Side-chain changes in an antibody Fv against an HS6-type ribosomal protein

The surface this binder covers is made of two helical stretches, their adjoining loops and a strand, with acidic side chains lying beside hydrophobic ones. It belongs to ribosomal protein HS6-type (S12/L30/L7a) from Eubacteriales. All structures and binding effects described here are computed, not measured.

Target sequence: MLDDLKHCKKAVGVKQSTKAVENGVASNVIIARDCEQRVVRGIIELCEANAIPVTYVDSMKQLGKACGIDVDAAVACILK

Starting Fv: VH: QVQLVQSGAEVKKPGASVKVSCKASGYTFTTRIINWVRQAPGQGLEWMGWILPASGTTNYAQKVQGRVTMTADTSTSTAYMDLRSLRSDDTAVYYCARAQLSRGQIGLAVWGQGTTVTVSS VL: DIVMTQTPLSLSVTPGQPASISCKSSQSLLHPDGTSRLYWYLQKPGQPPQLLIYKASNRFSGVPDRFSGSGSGTDFTLKISRVEAEDVGIYYCMQTMSPSRTFGQGTKVEIK

Backbone model:
């Protein structure tokens, strides 16, 4: 699952992922289970409204690493 | 206020086409899907599909696949549902609807007033 | 598609008495975020549907507290503790677990 992020176009972060969903260029949104819910509530609700699949991973550290960045990430998305 | 305002009633013959419009206001039109739902006389609600205006991406119910085209004009904030090869069982009230933007509200909370389409010979 | 089955299809209630409507889904509506993607609507005569309950149990803004939703997974219930004349209409459940939204058949509620 996280291996898929290594080899695909992606956006990292709540703001970039939100824009990708709003613009219809996101195919899947990935959310770290250990982030504060108020951080991700908005994008979870947007994904439901716009029928975008959501996948969870265990931690922000894992997601950041899978995205190839040196910091934790609460949200990323796969781009079409 | 978020509003969806639909075009007026239509009377059509079998085999014709109908195009219903849904003009949106009070929000950023391009960023949320617009659903189309119809209701035949004395029957329940039937979801027909949705469109995301920003990309033109659509998802259609199987029952109408091949006969329906949903489009959006971002310059006028208007969504359209075009149903072809009309049959008498397409007689219905057609609604556009979208999710509410307020706090945690995701279901179809905003509905157009409905457009009656009558298909008769 | 996820099939939504409502029971009963019709209900006649004495004013002030409770009403209960069941909705069953062919697949679980429990999302990985911990919420059930199940919604209840009321369609009053001559009007478009209006949202009553979101995510199985939460009242939408302005909905009286005599309406309550419960259930999880595949079994859901809408209850009206004391039916009033303004509650007449057809009640629908709807799911957003699938990109293809689907409605139950509807339950007509009338006053005796």
């Amino acid at each position: 699952m996280l291996d898929d992020l290594k080899h695909c176009k992606k956006a990292v972060g709540v703001k970039q992922s939100t824009k990708a969903v709003e613009n219809g260029v996101a195919s899947n949104v990935i959310i770290a289970r250990d982030c504060e819910q108020r951080v991700v509530r908005g994008i979870i609700e947007l994904c439901e409204a716009n029928a975008i699949p959501v996948t969870y991973v265990d931690s922000m550290k894992q997601l950041g690493k899978a995205c190839g960045i040196d910091v934790d990430a609460a949200v990323a998305c796969i781009l079409k | 206020q978020v509003q969806l305002v639909q075009s007026g009633a239509e009377v059509k013959k079998p085999g014709a086409s109908v195009k219903v419009s849904c003009k949106a206001s009070g929000y950023t039109f391009t960023t949320r899907i617009i659903n189309w739902v119809r209701q035949a006389p004395g029957q329940g609600l039937e979801w027909m599909g949705w469109i995301l205006p920003a990309s033109g991406t659509t998802n259609y119910a199987q029952k109408v696949q091949g006969r329906v085209t949903m489009t959006a004009d971002t310059s006028t904030s208007t969504a359209y549902m075009d149903l072809r090869s009309l049959r008498s069982d397409d007689t219905a009230v057609y609604y556009c609807a979208r999710a509410q933007l307020s706090r945690g509200q995701i279901g179809l909370a905003v509905w157009g007033q409905g457009t009656t389409v009558t298909v008769s010979s | 598609d996820i099939v939504m089955t409502q029971t009963p299809l019709s209900l006649s209630v004495t004013p002030g008495q409770p009403a209960s409507i069941s909705c069953k889904s062919s697949q679980s509506l429990l999302h990985p975020d911990g919420t059930s993607r199940l919604y209840w609507y009321l369609q009053k005569p001559g009007q478009p549907p209006q949202l009553l309950i979101y995510k199985a149990s939460n009242r939408f803004s302005g909905v009286p507290d005599r309406f309550s939703g419960s259930g999880s997974g595949t079994d859901f219930t809408l209850k009206i503790s004391r039916v009033e004349a303004e509650d007449v209409g057809i009640y629908y459940c709807m799911q957003t677990m699938s990109p293809s939204r689907t409605f139950g058949q509807g339950t007509k509620v009338e006053i005796k």

HC and LC mark the binder's heavy and light chains, and residues without a prefix are the target's. Numbering runs sequentially along each chain. At the start, the heavy chain lies across E22 to G24 and E45 to A51, while the light chain surrounds E48 and reaches V54 and Y56. Each trial is made on, and compared with, the current lead, meaning the best design so far.

1. Is complex formation favoured or disfavoured by HC R32->L? It is predicted to be favoured, and this variant becomes the current lead. The CDR-H1 arginine forms a salt bridge with E22 and rests against L46, whereas leucine only grazes L46, A49 and N50. Elsewhere, LC R101 gains a hydrogen bond to the A49 backbone, but the contacts do not clearly explain the improvement.

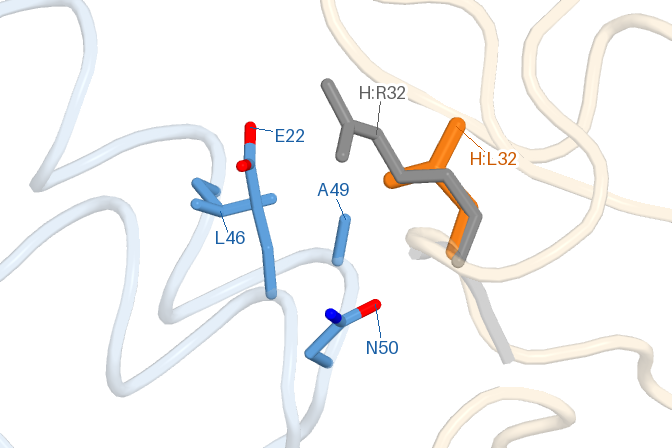
HC R32->L is shown with the old side chain gray, the new one orange, and target E22, L46, A49 and N50 blue. Each close-up shows one of several predicted models, with close polar atoms joined by dashes; a bond that most other predictions lack is treated as absent in the text.

2. How do HC A54->K and LC P99->M affect recognition of the target? Predicted recognition suffers greatly, and the pair is dropped. The CDR-H2 alanine sits against N23, and the CDR-L3 proline brushes A51. The variant cannot be placed reliably on the target. Longer side chains may crowd the interface, though neither change can be singled out.

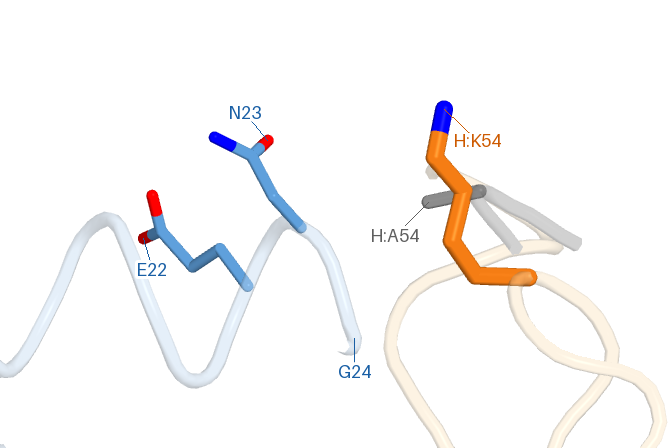
HC A54->K is shown with target E22, N23 and G24.

3. Does LC R101->Y raise, lower or preserve binding? It lowers predicted binding sharply, so arginine stays. This CDR-L3 residue hydrogen-bonds to the backbone of E48 and A49, and with tyrosine no dependable bound arrangement emerges. A rigid ring probably cannot reproduce arginine's reach and hydrogen bonding.

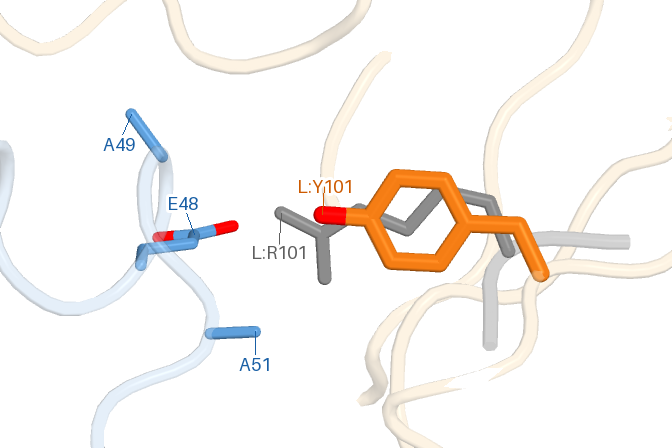
LC R101->Y is shown with target E48, A49 and A51.

4. Do HC L52->Q and HC L101->I favour or disfavour the complex? They favour it in the model, and both enter the current lead. In CDR-H2, glutamine settles against G24, which leucine only skims, and HC S55 also closes on G24. In CDR-H3, isoleucine keeps the contacts with E45 and L46 and adds A49. Closer packing may outweigh the lost hydrogen bond between LC R101 and A49, but the credit cannot be divided.

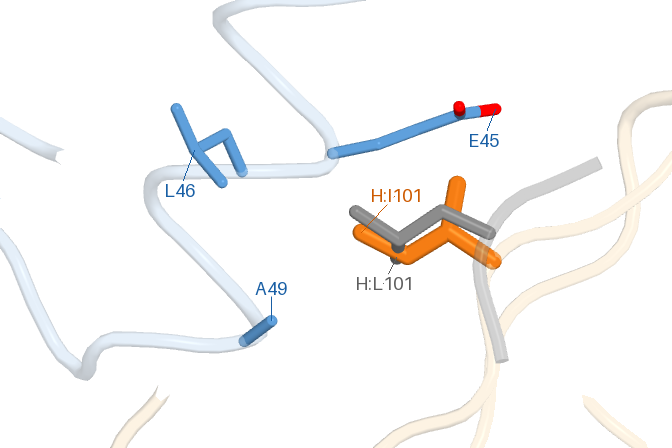
HC L101->I is shown with target E45, L46 and A49.

5. What happens to recognition with HC L32->R, HC T57->E and LC H31->F? It is predicted to improve, and all three are carried forward. The restored arginine touches the target only lightly. Glutamate in CDR-H2 forms a salt bridge with K80, where threonine has no lasting contact. In CDR-L1, histidine meets V54, while phenylalanine spans I44, V54 and Y56, although LC D33 loses its packing against Y56. Both charge pairing and hydrophobic coverage could contribute.

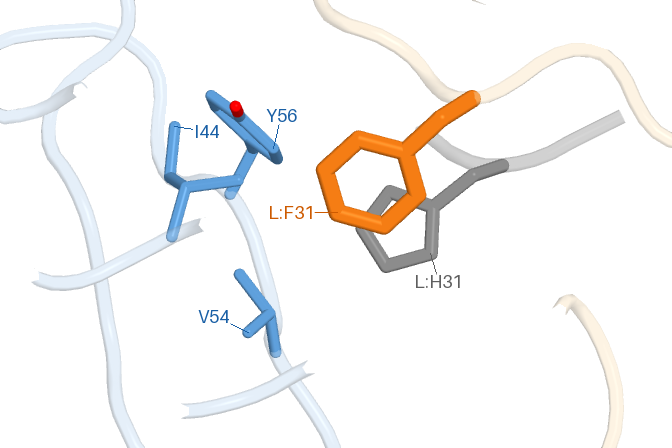
LC H31->F is shown with target I44, V54 and Y56.

6. Is binding raised, lowered or preserved by HC S55->Y, LC R37->N and LC R101->K? Computed binding falls steeply, and the current lead stands. The serine lies lightly against G24 and K80, LC R37 forms a salt bridge with E48, and LC R101 bonds to the E48 backbone. The variant's placement is too uncertain to read contacts from, but disturbing both arginines is a plausible cause.

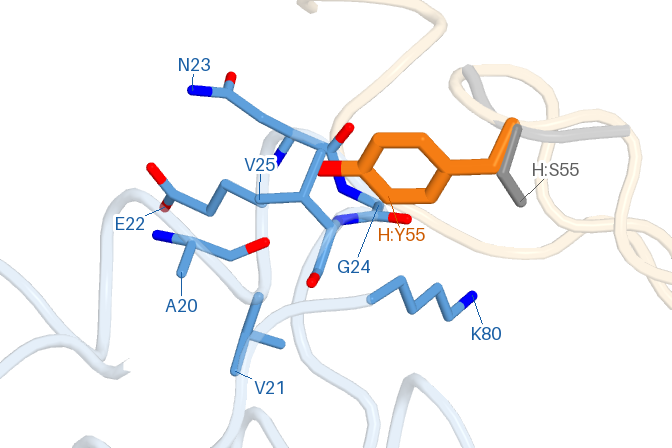
HC S55->Y, laid onto the earlier design's pose, is shown with target A20 to V25 and K80.

7. Is complex formation helped or hindered by HC S55->G? Neither, as predicted formation is about the same, and serine stays. Glycine gives up the glancing contacts with G24 and K80, which suggests that this side chain contributes little.

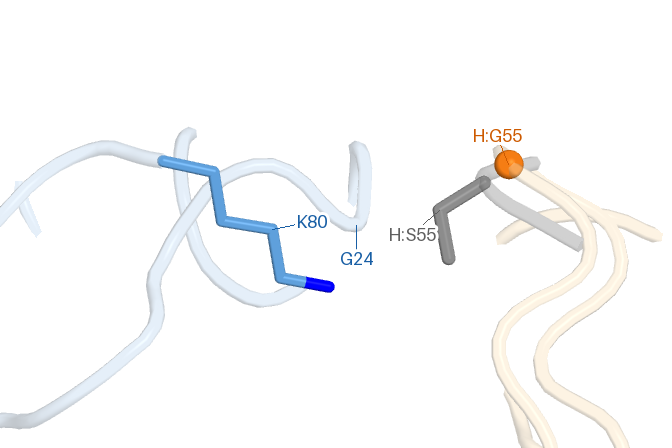
HC S55->G is shown with target G24 and K80.

8. How does recognition respond to HC E57->D and LC D33->M? It looks essentially the same in the model, and neither change is kept. The shorter acid still pairs with K80. Methionine leans on target Q37, where the CDR-L1 aspartate only grazes Q37, I44 and Y56, yet this brings no evident net gain.

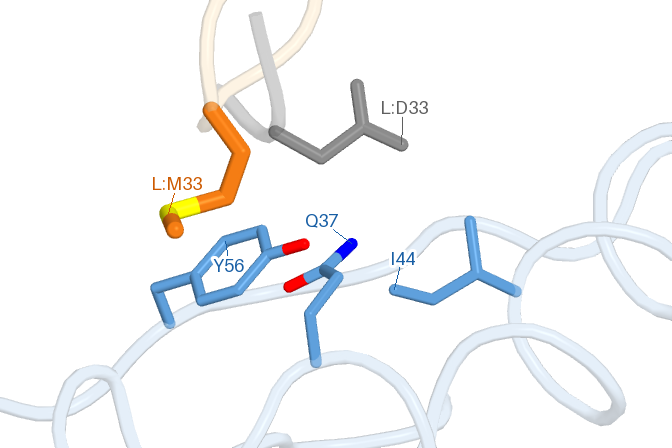
LC D33->M is shown with target Q37, I44 and Y56.

9. Do HC S55->N and LC R37->S raise, lower or preserve binding? They lower predicted binding greatly and are set aside. Asparagine gains a hydrogen bond to the G24 backbone, but the new LC serine scarcely reaches E48, and the salt bridge disappears. Packing also lapses between HC Q52 and G24, and between LC F31 and both V54 and Y56. Losing the charge pair may loosen the wider interface.

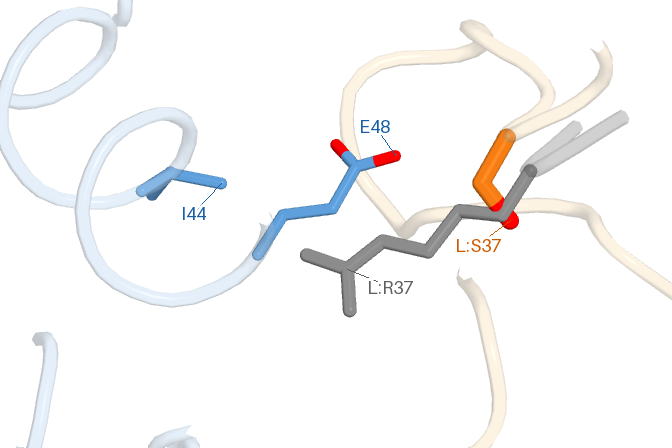
LC R37->S is shown with target I44 and E48.

10. Is the complex favoured by HC T30->N, HC R32->Y and LC R37->Y? It is strongly disfavoured in the prediction, so none is kept. Asparagine brushes E22 as threonine does, and the HC tyrosine gains packing against A49. The LC tyrosine still lies against E48 but offers no positive charge, which may be the main cost.

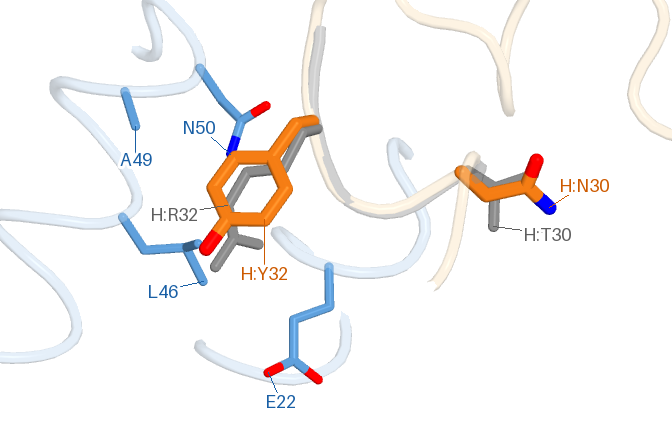
HC R32->Y and HC T30->N are shown with target E22, L46, A49 and N50.

11. What does LC F31->H do to recognition? Predicted recognition suffers, and phenylalanine stays. Histidine keeps V54 but lets go of I44 and Y56, while heavy-chain contacts rearrange around A49 and N50. This isolates one change from trial 5 and suggests that the larger, nonpolar ring suits this patch better.

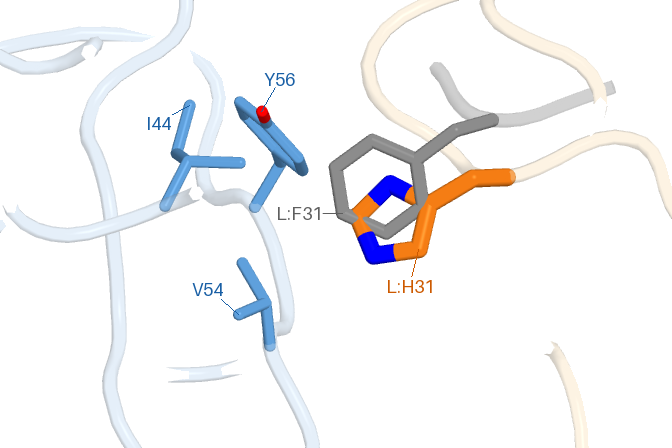
LC F31->H is shown with target I44, V54 and Y56.

12. Does binding rise, fall or hold with HC I33->Y? It is predicted to fall a long way, so isoleucine remains. This CDR-H1 isoleucine fits against A49 and N50. Tyrosine keeps the backbone hydrogen bond to N50 and adds another bond to that residue, but its packing shifts from A49 to A51. The contacts alone do not explain so large a loss, though the ring may be too bulky here.

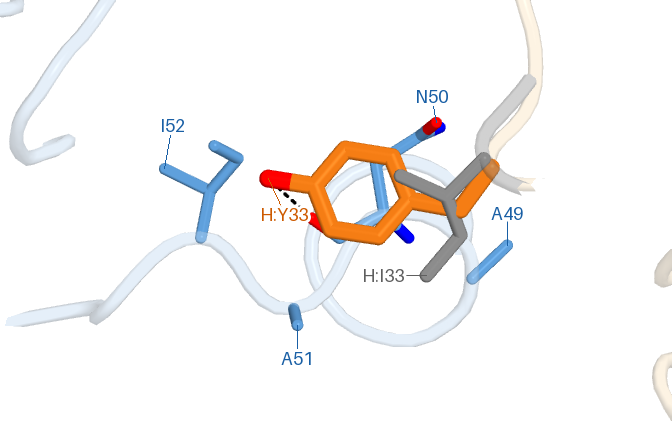
HC I33->Y is shown with target A49, N50, A51 and I52.

13. Does HC Q52->N favour or disfavour complex formation? Neither, according to the model, and glutamine is retained. The shorter amide only just reaches G24, so close packing there appears dispensable.

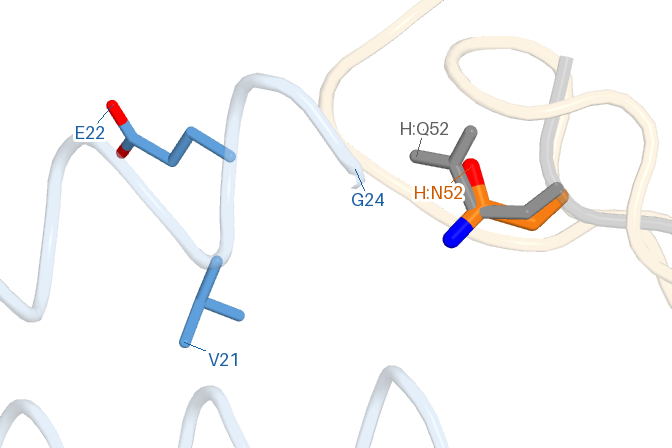
HC Q52->N is shown with target V21, E22 and G24.

14. How well is the target recognised after HC T31->G and LC R37->H? Less well, by prediction, and the current lead is unchanged. Glycine trades packing against E22 for a backbone hydrogen bond to it and keeps the bond to N50, while nearby heavy-chain contacts shift. Histidine touches E48 without a salt bridge. Its mostly neutral ring may cost more than the new hydrogen bonding returns.

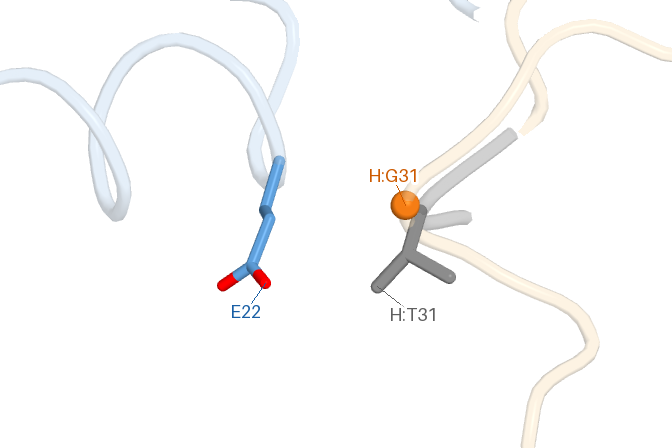
HC T31->G is shown with target E22.

15. Do HC T30->Y and LC R37->Q strengthen, weaken or preserve binding? They are expected to weaken it and are not adopted. Tyrosine makes fuller contact with E22 than threonine does, but glutamine hardly meets E48, and HC I101 slips off A49. Again, the missing charge pair is a likely cause.

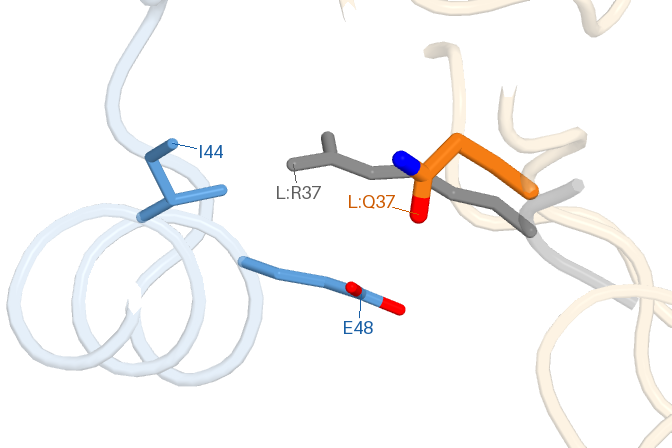
LC R37->Q is shown with target I44 and E48.

16. Is complex formation favoured or disfavoured by LC F31->K? It is heavily disfavoured in the model, and the change is dropped. Lysine makes no lasting contact where phenylalanine covers I44, V54 and Y56, and heavy-chain packing at G24 and A49 also loosens. A flexible, charged side chain probably prefers water to this hydrophobic patch.

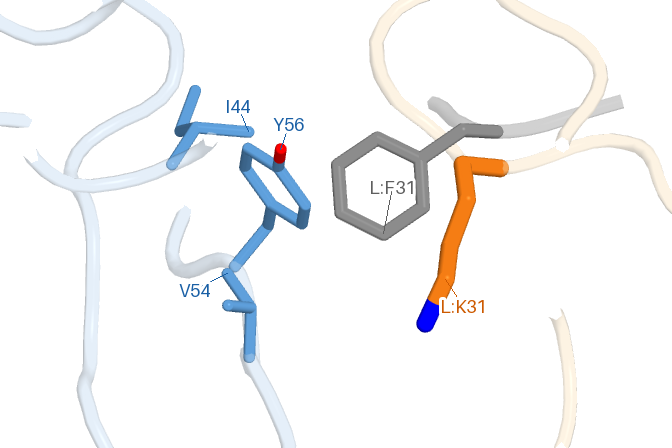
LC F31->K is shown with target I44, V54 and Y56.

17. What is the effect of LC R37->E on recognition? Predicted recognition suffers severely, so arginine stays. The salt bridge gives way to a negative charge close to E48, and repulsion is the natural inference. LC F31 also loses I44 and HC I101 loses A49, and new heavy-chain hydrogen bonds to A49 and N50 fail to compensate.

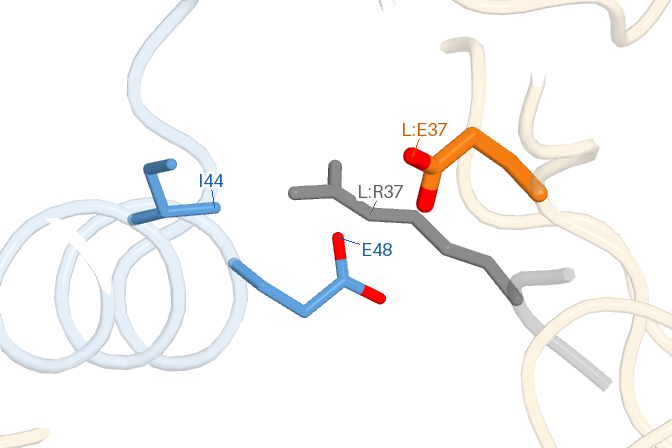
LC R37->E is shown with target I44 and E48.

18. Is binding raised, lowered or preserved by HC W50->I and HC G104->R? Computed binding is lowered, and neither change is kept. The CDR-H2 tryptophan presses against A51, which isoleucine merely brushes. In CDR-H3, glycine grazes E45, yet arginine finds no stable partner, and HC I101 loses its packing against E45. Reduced packing at either site could be responsible.

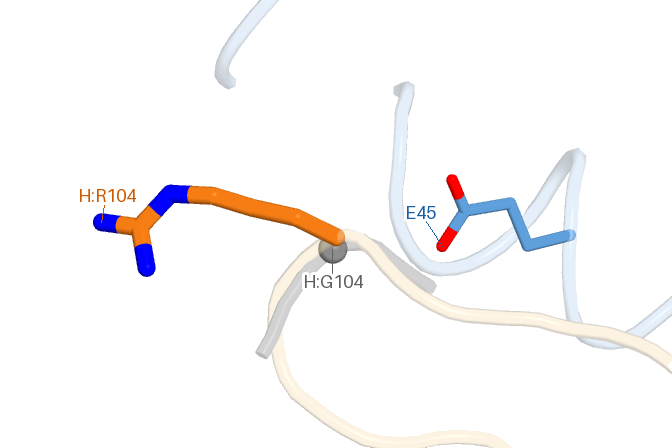
HC G104->R is shown with target E45.

The best design overall is the one from trial 5, which is predicted to bind far better than the start. It differs from the start by HC L52->Q, HC T57->E, HC L101->I and LC H31->F, and its interface is modelled with confidence.

Final Fv: VH: QVQLVQSGAEVKKPGASVKVSCKASGYTFTTRIINWVRQAPGQGLEWMGWIQPASGETNYAQKVQGRVTMTADTSTSTAYMDLRSLRSDDTAVYYCARAQISRGQIGLAVWGQGTTVTVSS VL: DIVMTQTPLSLSVTPGQPASISCKSSQSLLFPDGTSRLYWYLQKPGQPPQLLIYKASNRFSGVPDRFSGSGSGTDFTLKISRVEAEDVGIYYCMQTMSPSRTFGQGTKVEIK

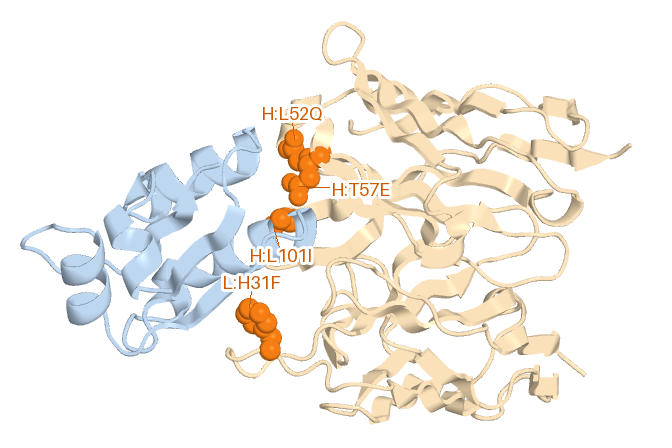
The whole final complex is shown with the target pale blue, the binder pale orange and the side chains that differ from the start as orange spheres.

What, then, does this target want from a binder? The predictions favour positive charges and hydrogen-bond donors around E48: salt bridges from LC R37 and LC K55, hydroxyls from LC Y39 and LC T96, and LC R101 reaching the backbone. They also favour a nonpolar aromatic ring at LC 31, covering I44, V54 and Y56.

On the heavy chain, the preferred design places branched hydrophobic side chains at HC 33 and HC 101 against the helix around A49, tryptophan at HC 50 against A51, and an acid at HC 57 facing K80, although of these only HC 33 is tested alone. Either amide serves at HC 52, and HC 55 tolerates glycine.

The predictions argue against an acid at LC 37, histidine or lysine at LC 31, and tyrosine at HC 33 or LC 101. Every variant that gives up LC R37 is predicted to bind less well, even when it gains contacts elsewhere.